# A nanobody interface on a DC-UbP/UBTD2 N-terminal domain

The binder covered a largely helical surface of a DC-UbP/UBTD2 N-terminal domain-containing protein from the CS clade. Leucine and alanine side chains lay among acidic residues there, with a charged loop to one side. All structures and binding outcomes were computed, and no affinity measurement supports them.

Target sequence: MGCASSTPVEEGTTGSNPFDALPAKEKPTKQYARPKWKSQEPMTLSQLQKKREEFWDTQPHYGGDRNIWDALKAACEADQETAKLLIESAGIIVAAHDMTVCYDERGAKYELPKYVLSEPVNLAKDQ

Starting nanobody (VHH): QVQLVESGGGLVQPGRSLRLSCAASGYLFRLFPSAWYRQAPGKQRELVASIFLLGRTDYADSVKGRFTISRDNGKNTVYLQMNSLKPEDTAVYYCNVGKKRYWGQGTQVTVSS

Predicted complex (target, then binder):
């Protein structure tokens, strides 16, 4: 695996392009609601994070494209603006009002459990 | 944040080849589609080639069969191989990531005898 470190570009990559996008505010954009849910047993943030890591580590084994799984993980972990950019740029189709059912441009289905999409309403404090 | 640096431009004679590179920084590079645009003097910037997450490529009709876009996610780099160059290909070529979201500074390609 090659992890090449790119030299950062300090200038000229911002601000002067005539192709600047319209401000993200004001666009009629699709919004997805993150699901509200309650865990059967209260869990801590640490337990939730471990459960999420197991999901993301194992699901690509069962199907789908790794790049799409990585984009979905990034979208789940990002703020809403970045998540929409990732989803829209990757060609991911959100089939429900939330992100629980997604498809890629080849038609592969990606099902996301509620626990990777939002915190439960009964999140317990870590000990 | 994605930062992009193009290289590989220059002055070449018609019929020759050039390979443009766009080195990206930022962990999100491989999660976005990439593209090359070009802008000739007095003209609007136009899409030349795109490459998407699952490997699909699209080309402007004017460059089909002559140009090839590719990417190497391990090097965070997208390439444009330009063969059989014509004077009409003279332009500043811009790397783009995220469907016009992130742009490089551009690299000049001049095809002239």
């Amino acid at each position: 695996m090659g992890c090449a470190s790119s030299t950062p570009v300090e200038e000229g990559t911002t601000g002067s392009n005539p192709f600047d996008a319209l401000p993200a505010k004001e666009k009629p954009t699709k919004q997805y609601a993150r699901p509200k849910w309650k865990s059967q047993e209260p869990m801590t943030l640490s337990q939730l994070q471990k459960k999420r890591e197991e999901f993301w580590d194992t699901q690509p084994h069962y199907g789908g494209d790794r790049n799409i799984w990585d984009a979905l993980k990034a979208a789940c972990e990002a703020d809403q603006e970045t998540a929409k950019l990732l989803i829209e740029s990757a060609g991911i189709i959100v089939a429900a009002h939330d992100m629980t059912v997604c498809y890629d441009e080849r038609g592969a289905k990606y099902e996301l459990p509620k626990y990777v999409l939002s915190e439960p309403v009964n999140l317990a404090k870590d000990q | 944040q994605v930062q992009l640096v193009e290289s590989g431009g220059g002055l070449v004679q018609p019929g020759r080849s050039l390979r443009l590179s766009c080195a990206a920084s930022g962990y999100l590079f491989r999660l976005f589609p990439s593209a090359w645009y070009r802008q000739a003097p007095g003209k609007q910037r136009e899409l030349v080639a795109s490459i998407f997450l699952l490997g699909r490529t699209d080309y402007a009709d004017s460059v089909k069969g002559r140009f090839t876009i590719s990417r190497d996610n391990g090097k965070n780099t997208v390439y444009l191989q330009m063969n059989s160059l014509k004077p009409e290909d003279t332009a500043v070529y811009y790397c783009n990531v995220g469907k016009k979201r992130y742009w490089g500074q551009g690299t000049q390609v001049t095809v002239s005898s």

Numbering is sequential along each chain and follows no antibody scheme. In the starting model, CDR1 residues Arg30 to Pro33 lay across target Asp70, Ala71, Leu85, Leu86 and Ser89. CDR2 reached from target Asn67, Ile68 and Ala90 to Asp65 and the Asp104–Arg106 segment, while Arg101 of CDR3 rested against target Leu85. Each mutant was compared with its parent, the best design up to that point.

## CDR3 and CDR2 beside the helices

Y102K was predicted to weaken binding. Tyr102 of CDR3 had made no persistent contact with the target, and the mutant could not be docked with confidence. The contacts did not explain the loss, and the substitution was dropped.

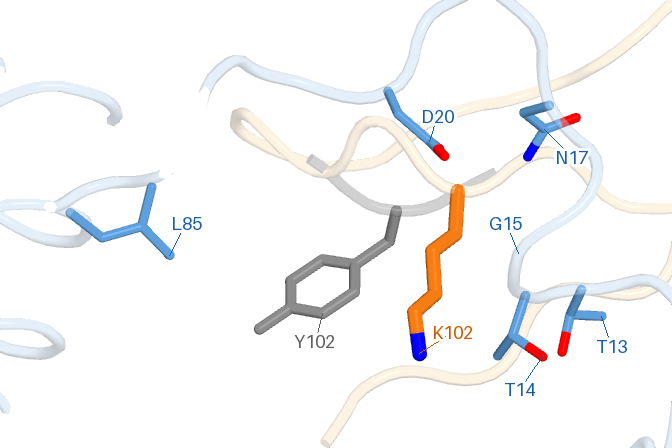
Y102K laid onto the parent's pose near target Asn17, Asp20 and Leu85, with the old side chain gray, the new one orange and target residues blue. The close-ups each come from a single predicted structure, whose polar contacts are dashed; the text follows the consensus of the predictions, so the two can differ.

L53F gave a poorer predicted binder and was set aside. Leu53 of CDR2 had nestled against target Asn67, Ile68 and Ala90, whereas no reliable pose emerged with phenylalanine. Both side chains are hydrophobic, so the ring's size or shape was the likelier problem.

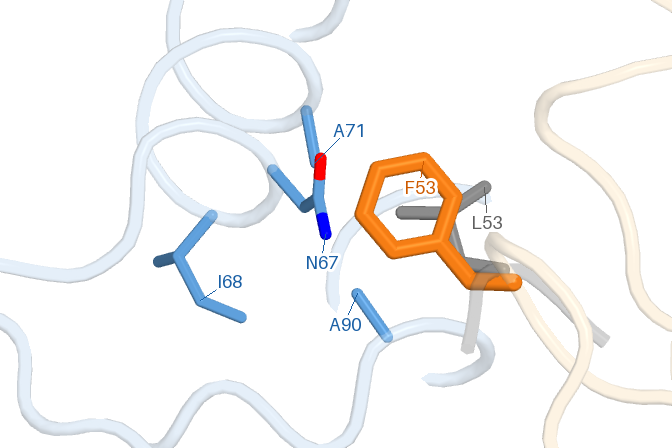
L53F with target Asn67, Ile68, Ala71 and Ala90.

R101K was expected to leave affinity about the same. Lysine, also long and positive, preserved the CDR3 contact with target Leu85. The pose shifted and binder Leu53 gained a backbone hydrogen bond to target Asn67, but without net benefit, so Arg101 stayed.

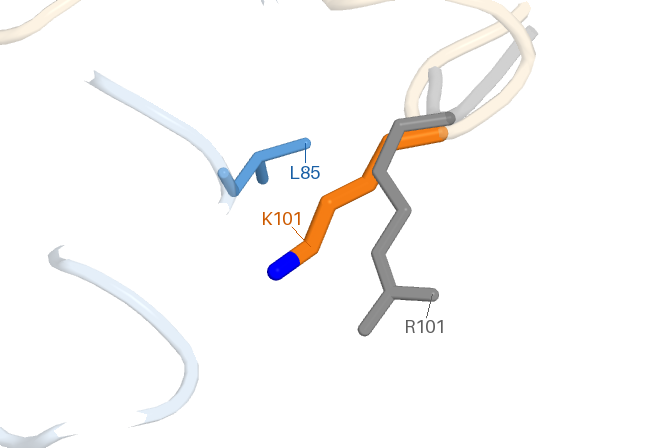
R101K beside target Leu85, with the parent laid onto the new pose.

## CDR1 and its neighbouring loops

L31R was expected to reduce affinity. Leu31 of CDR1 had bridged two helices, touching target Asp70, Ala71 and Leu86, and the arginine mutant had no dependable pose. Although Asp70 offered an opposite charge, this partly nonpolar site seemed to suit a compact hydrophobic residue. Leucine was retained.

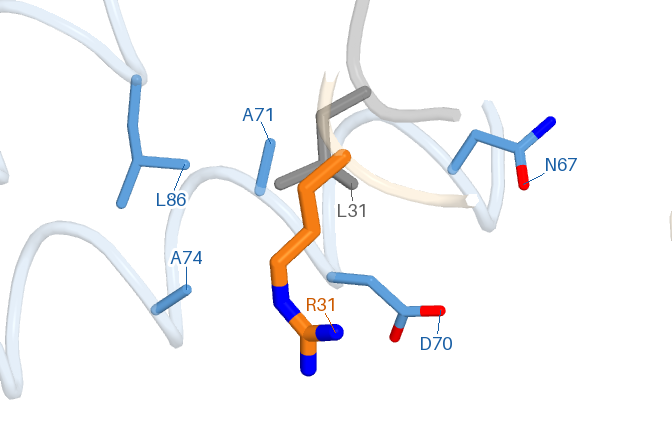
L31R among target Asp70, Ala71, Ala74 and Leu86.

With L31N and F32R together, the nanobody was less likely to bind, by the model. Binder Phe32 had covered target Leu85, Leu86 and Ser89, next to the Leu31 site. Making both residues polar plausibly removed the cover from these leucines, though the pose was uncertain and neither substitution could be blamed alone. Neither was kept.

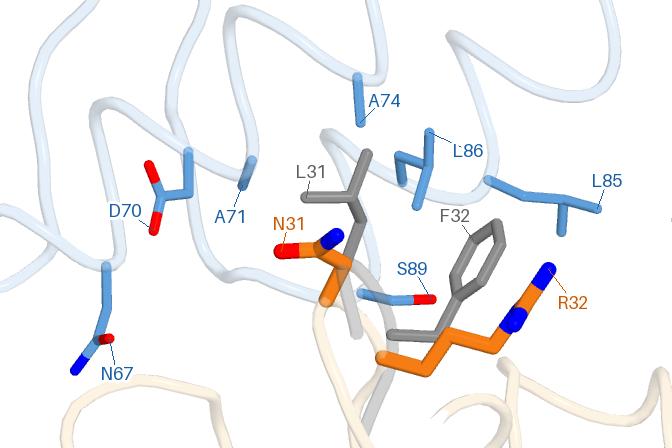
L31N and F32R with target Asp70, Ala71, Leu85, Leu86 and Ser89.

The L31K and K99R mutant was predicted to bind worse and was discarded. Lys99 of CDR3 had only grazed target Glu88 and Ser89, and the new complex could not be placed reliably. A charge at position 31 echoed L31R, but a contribution from Arg99 could not be excluded.

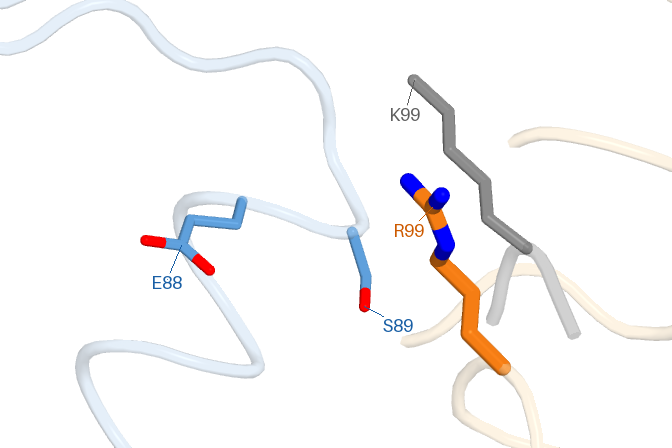
K99R beside target Glu88 and Ser89.

P33D combined with F52R was predicted to strengthen binding, and this mutant became the parent. Pro33 of CDR1 had simply rested on target Ser89; in a shifted pose, Asp33 kept that contact and added a hydrogen bond. In CDR2, Phe52 had scarcely reached target Glu105, whereas Arg52 formed a salt bridge with it. Each new side chain thus met a complementary polar partner, although this pair did not reveal how the gain was divided.

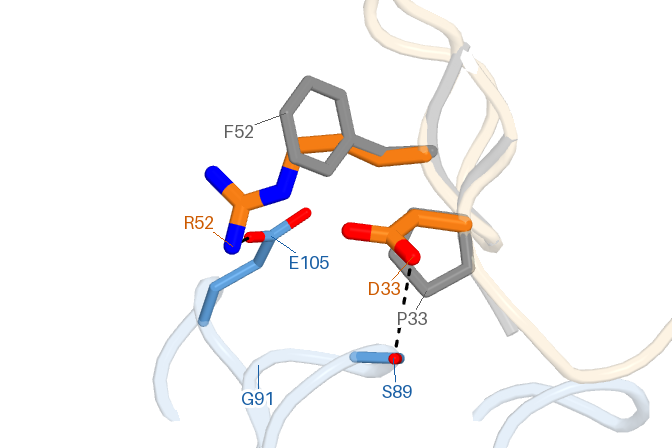
P33D and F52R with target Ser89, Gly91 and Glu105, the parent laid onto the new pose.

L31W with K100Q produced a poorer predicted binder, and neither was carried forward. Lys100 of CDR3 had no lasting target contact, and the mutant's pose was unreliable. Tryptophan may have been too bulky for the site that Leu31 occupied between the target helices, but its effect was not isolated.

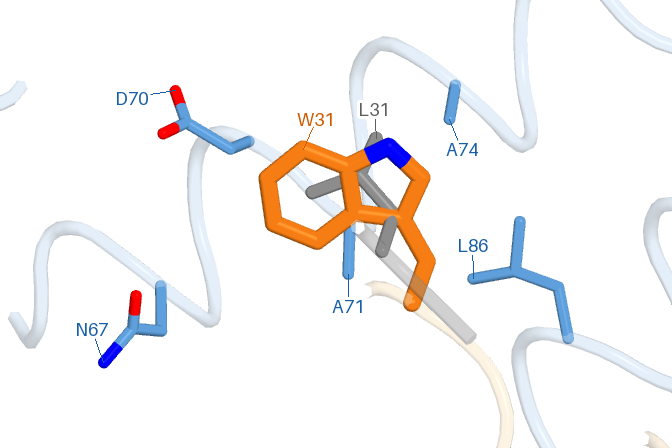
L31W among target Asp70, Ala71, Ala74 and Leu86.

## The Leu85–Ser89 face and the adjoining loops

K99L was expected to enhance affinity and was adopted. In the parent, Lys99 touched target Ser89, while Leu99 lay against both Glu88 and Ser89. The pose adjusted, bringing binder Leu53 against target Ile68. Despite the nearby glutamate, a branched nonpolar side chain apparently fitted this helix surface better than a flexible positive one.

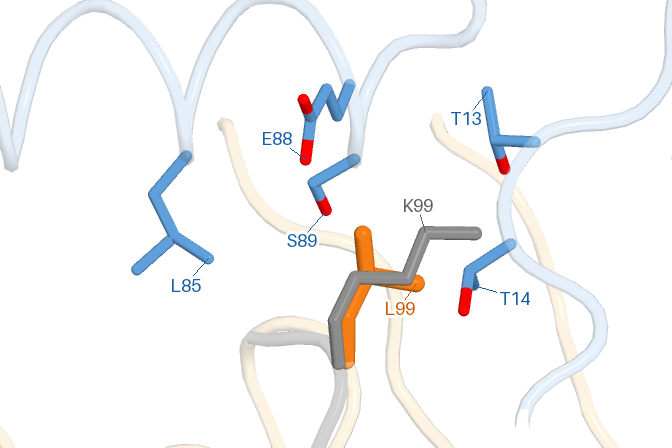
K99L near target Leu85, Glu88 and Ser89, with the parent laid onto the new pose.

F32N together with L54Q was predicted to weaken binding greatly, and both were rejected. Asn32 made no stable contact where Phe32 had covered target Leu85 and Leu86, and the salt bridge from binder Arg30 to target Asp70 disappeared.

In CDR2, Leu54 had lain against target Asp65, Ile68 and Asp104–Arg106, with a backbone hydrogen bond to Arg106. Gln54 kept most of this and added hydrogen bonds to Asp65, Asp104 and the Glu105 backbone. The extra bonds did not rescue the mutant, perhaps because hydrophobic burial was lost, but the two substitutions could not be judged separately.

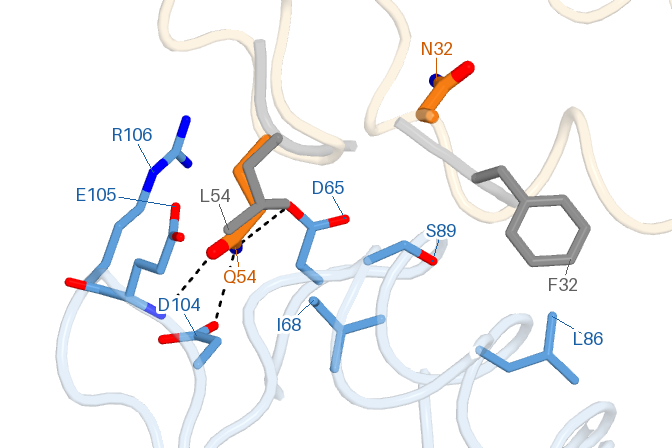
L54Q and F32N with target Asp65, Ile68, Leu86, Ser89 and Asp104–Arg106.

The reversion D33P made binding much less likely, by the model. Asp33 had formed both side-chain and backbone hydrogen bonds to target Ser89. Proline, which has neither a polar side chain nor a backbone NH, touched Ser89 without them.

The nanobody moved, bringing its Pro33, Ala35 and Ser50 against target Phe19 and its Arg52 against target Pro18, while Leu99 left target Glu88. These new contacts evidently did not compensate. Because Arg52 was unchanged, the mutant showed that Asp33 mattered in its own right in this parent, and it was retained.

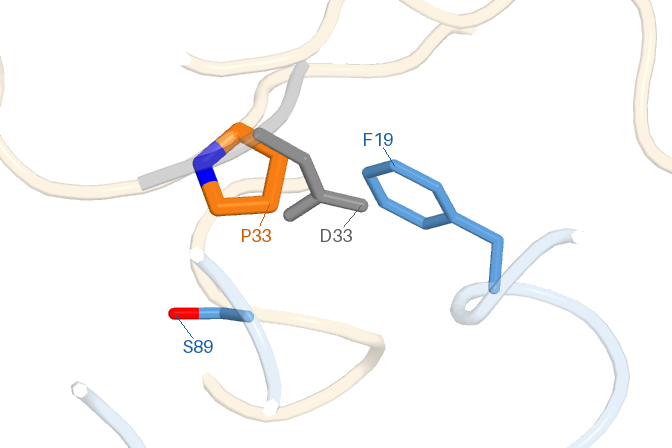
D33P with target Phe19 and Ser89.

F32L was predicted to bind far better and became the parent. Leu32 contacted the same target residues as Phe32, namely Leu85 and Leu86. The pose shifted so that binder Leu28 also reached Leu86, while Leu31 lost target Ala71 and Leu53 lost target Ile68. These exchanges alone did not account for so large a gain. The smaller side chain may have let CDR1 settle more comfortably while still covering the leucines, which the polar residues tried here would have done poorly.

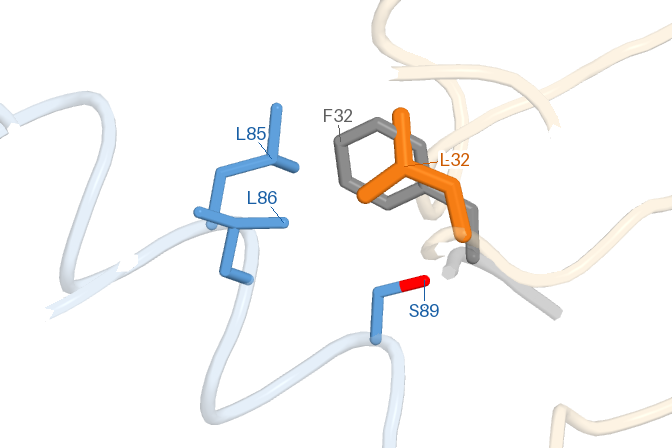
F32L against target Leu85, Leu86 and Ser89.

Y27P with G98E was expected to reduce affinity sharply, and the pair was dropped. Tyr27 of CDR1 had only brushed target Ala74, as had Gly98 of CDR3 with target Leu85 and Ser89. No trustworthy pose was obtained. Proline could have distorted CDR1, or glutamate could have crowded a place where glycine needed no room.

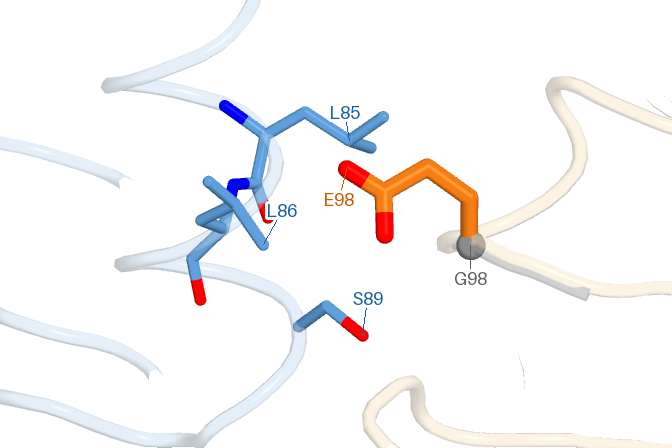
G98E laid onto the parent's pose near target Leu85, Leu86 and Ser89.

## CDR3 position 99 and the CDR2 tip

L99S yielded a much poorer predicted binder and was not kept. Serine lost the leucine's contact with target Glu88 and only skimmed Ser89. Binder Asp33 made added contact with Ser89, but the short polar side chain at position 99 probably left too much of the helix uncovered.

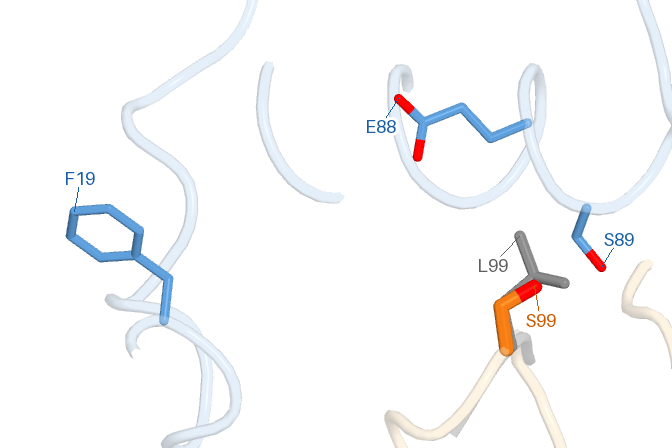
L99S with target Phe19, Glu88 and Ser89.

For L99G, the model predicted far weaker binding. With no side chain, Gly99 hardly met target Ser89 and missed Glu88. The pose changed, and binder Asp33 gained packing against Ser89 but lost its backbone hydrogen bond to it. Leu99, which was retained, may therefore have helped hold CDR1 in place as well.

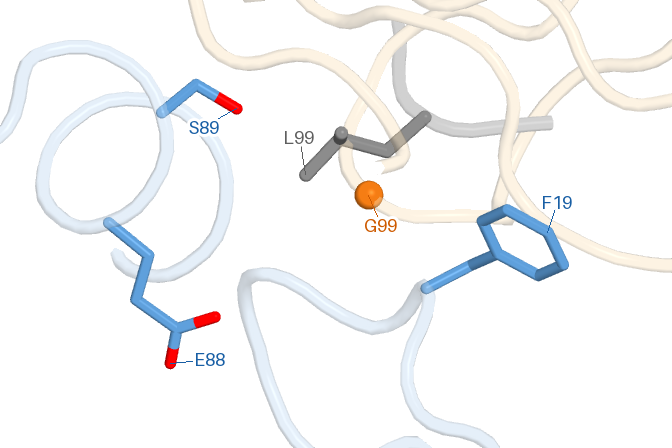
L99G with target Phe19, Glu88 and Ser89.

L54R was predicted to bind much worse and was rejected. Arg54 formed a salt bridge with target Glu105 but gave up the leucine's contacts with Asp65, Ile68, Asp104 and Arg106, including the backbone hydrogen bond. Binder Arg52 lost its own bridge to Glu105, so one ion pair merely replaced another.

In the altered pose, Leu53 moved from target Asn67 to Ser89 and Leu99 left target Glu88. Leu31 regained target Ala71 and Arg101 paired with target Asp79, which did not offset the losses. Charge complementarity appeared to be a poor substitute for filling the Leu54 site.

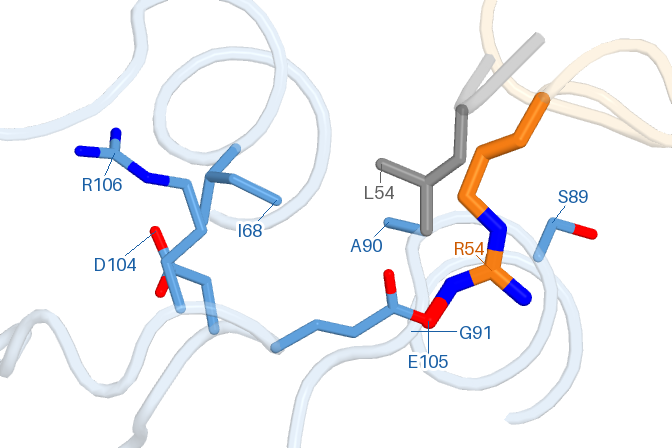
L54R with target Ile68, Ser89, Ala90 and Asp104–Arg106.

Restoring lysine through L99K was expected to reduce affinity markedly, so leucine stayed. Lys99 touched target Ser89 but not Glu88, and the pose shifted, with extra contact between binder Asp33 and Ser89. No salt bridge to Glu88 appeared. Together with serine and glycine, this suggested that the position needed nonpolar bulk of a suitable shape, which length alone did not supply.

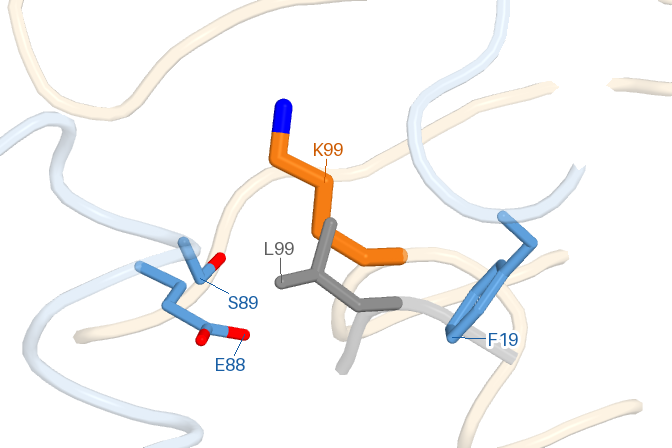
L99K with target Phe19, Glu88 and Ser89.

L53F, tested again in the current parent, was far less likely to bind, by the model, and was not adopted. Phe53 kept the leucine's contacts with target Asn67 and Ala90 and added Ala71, but the nanobody was displaced. Binder Leu54 exchanged target Asp65 for Asn67, and Asp33 lost both hydrogen bonds to target Ser89, merely resting against it. The ring seemed to gain local contact at the expense of its neighbours, consistent with the earlier L53F result.

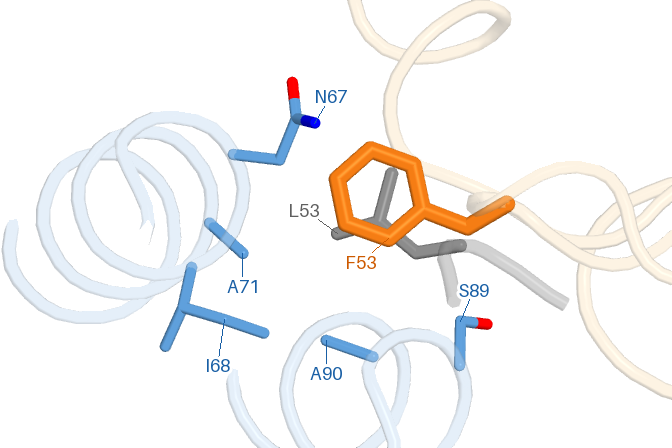
L53F among target Asn67, Ile68, Ala71, Ser89 and Ala90.

## The complete interface

The best design carried F32L, P33D, F52R and K99L. It was predicted to bind far better than the starting nanobody, and its interface was modelled with confidence.

Final sequence: QVQLVESGGGLVQPGRSLRLSCAASGYLFRLLDSAWYRQAPGKQRELVASIRLLGRTDYADSVKGRFTISRDNGKNTVYLQMNSLKPEDTAVYYCNVGLKRYWGQGTQVTVSS

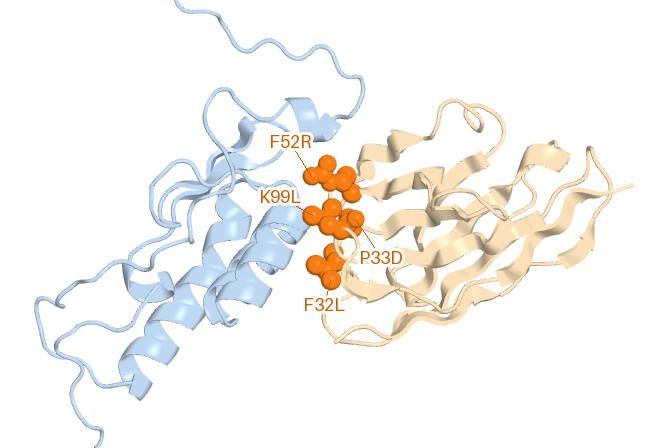
The final complex, with the target pale blue, the binder pale orange and side chains that differ from the start as orange spheres.

The predictions favored moderately sized aliphatic side chains across the helices. Binder Leu28, Leu31 and Leu32 converged on target Leu86, with Leu32 also covering Leu85, and Leu99 lay along target Glu88 and Ser89. In CDR2, Leu53 fitted against target Asn67 and Ala90. Leu54 occupied the site formed by target Asp65, Ile68, Asp104 and Arg106 and made a backbone hydrogen bond to Arg106.

Polar residues were favored where they had a defined partner. Asp33 hydrogen-bonded to target Ser89 and was the best supported of these. Binder Arg30, Arg52 and Arg101 formed salt bridges with target Asp70, Glu105 and Glu81, respectively. The first two were never varied alone, and lysine had served about equally well at position 101 in the starting design.

The predictions disfavored phenylalanine at binder positions 32 and 53, arginine at 31 and 54, proline at 33, and serine, glycine or lysine at 99. Lysine at 102 was also unfavorable, for reasons the contacts did not reveal. Overall, the models preferred leucines that fitted this surface closely, and an added ring, hydrogen bond or salt bridge did not make up for disturbing that fit or the bonds to target Ser89.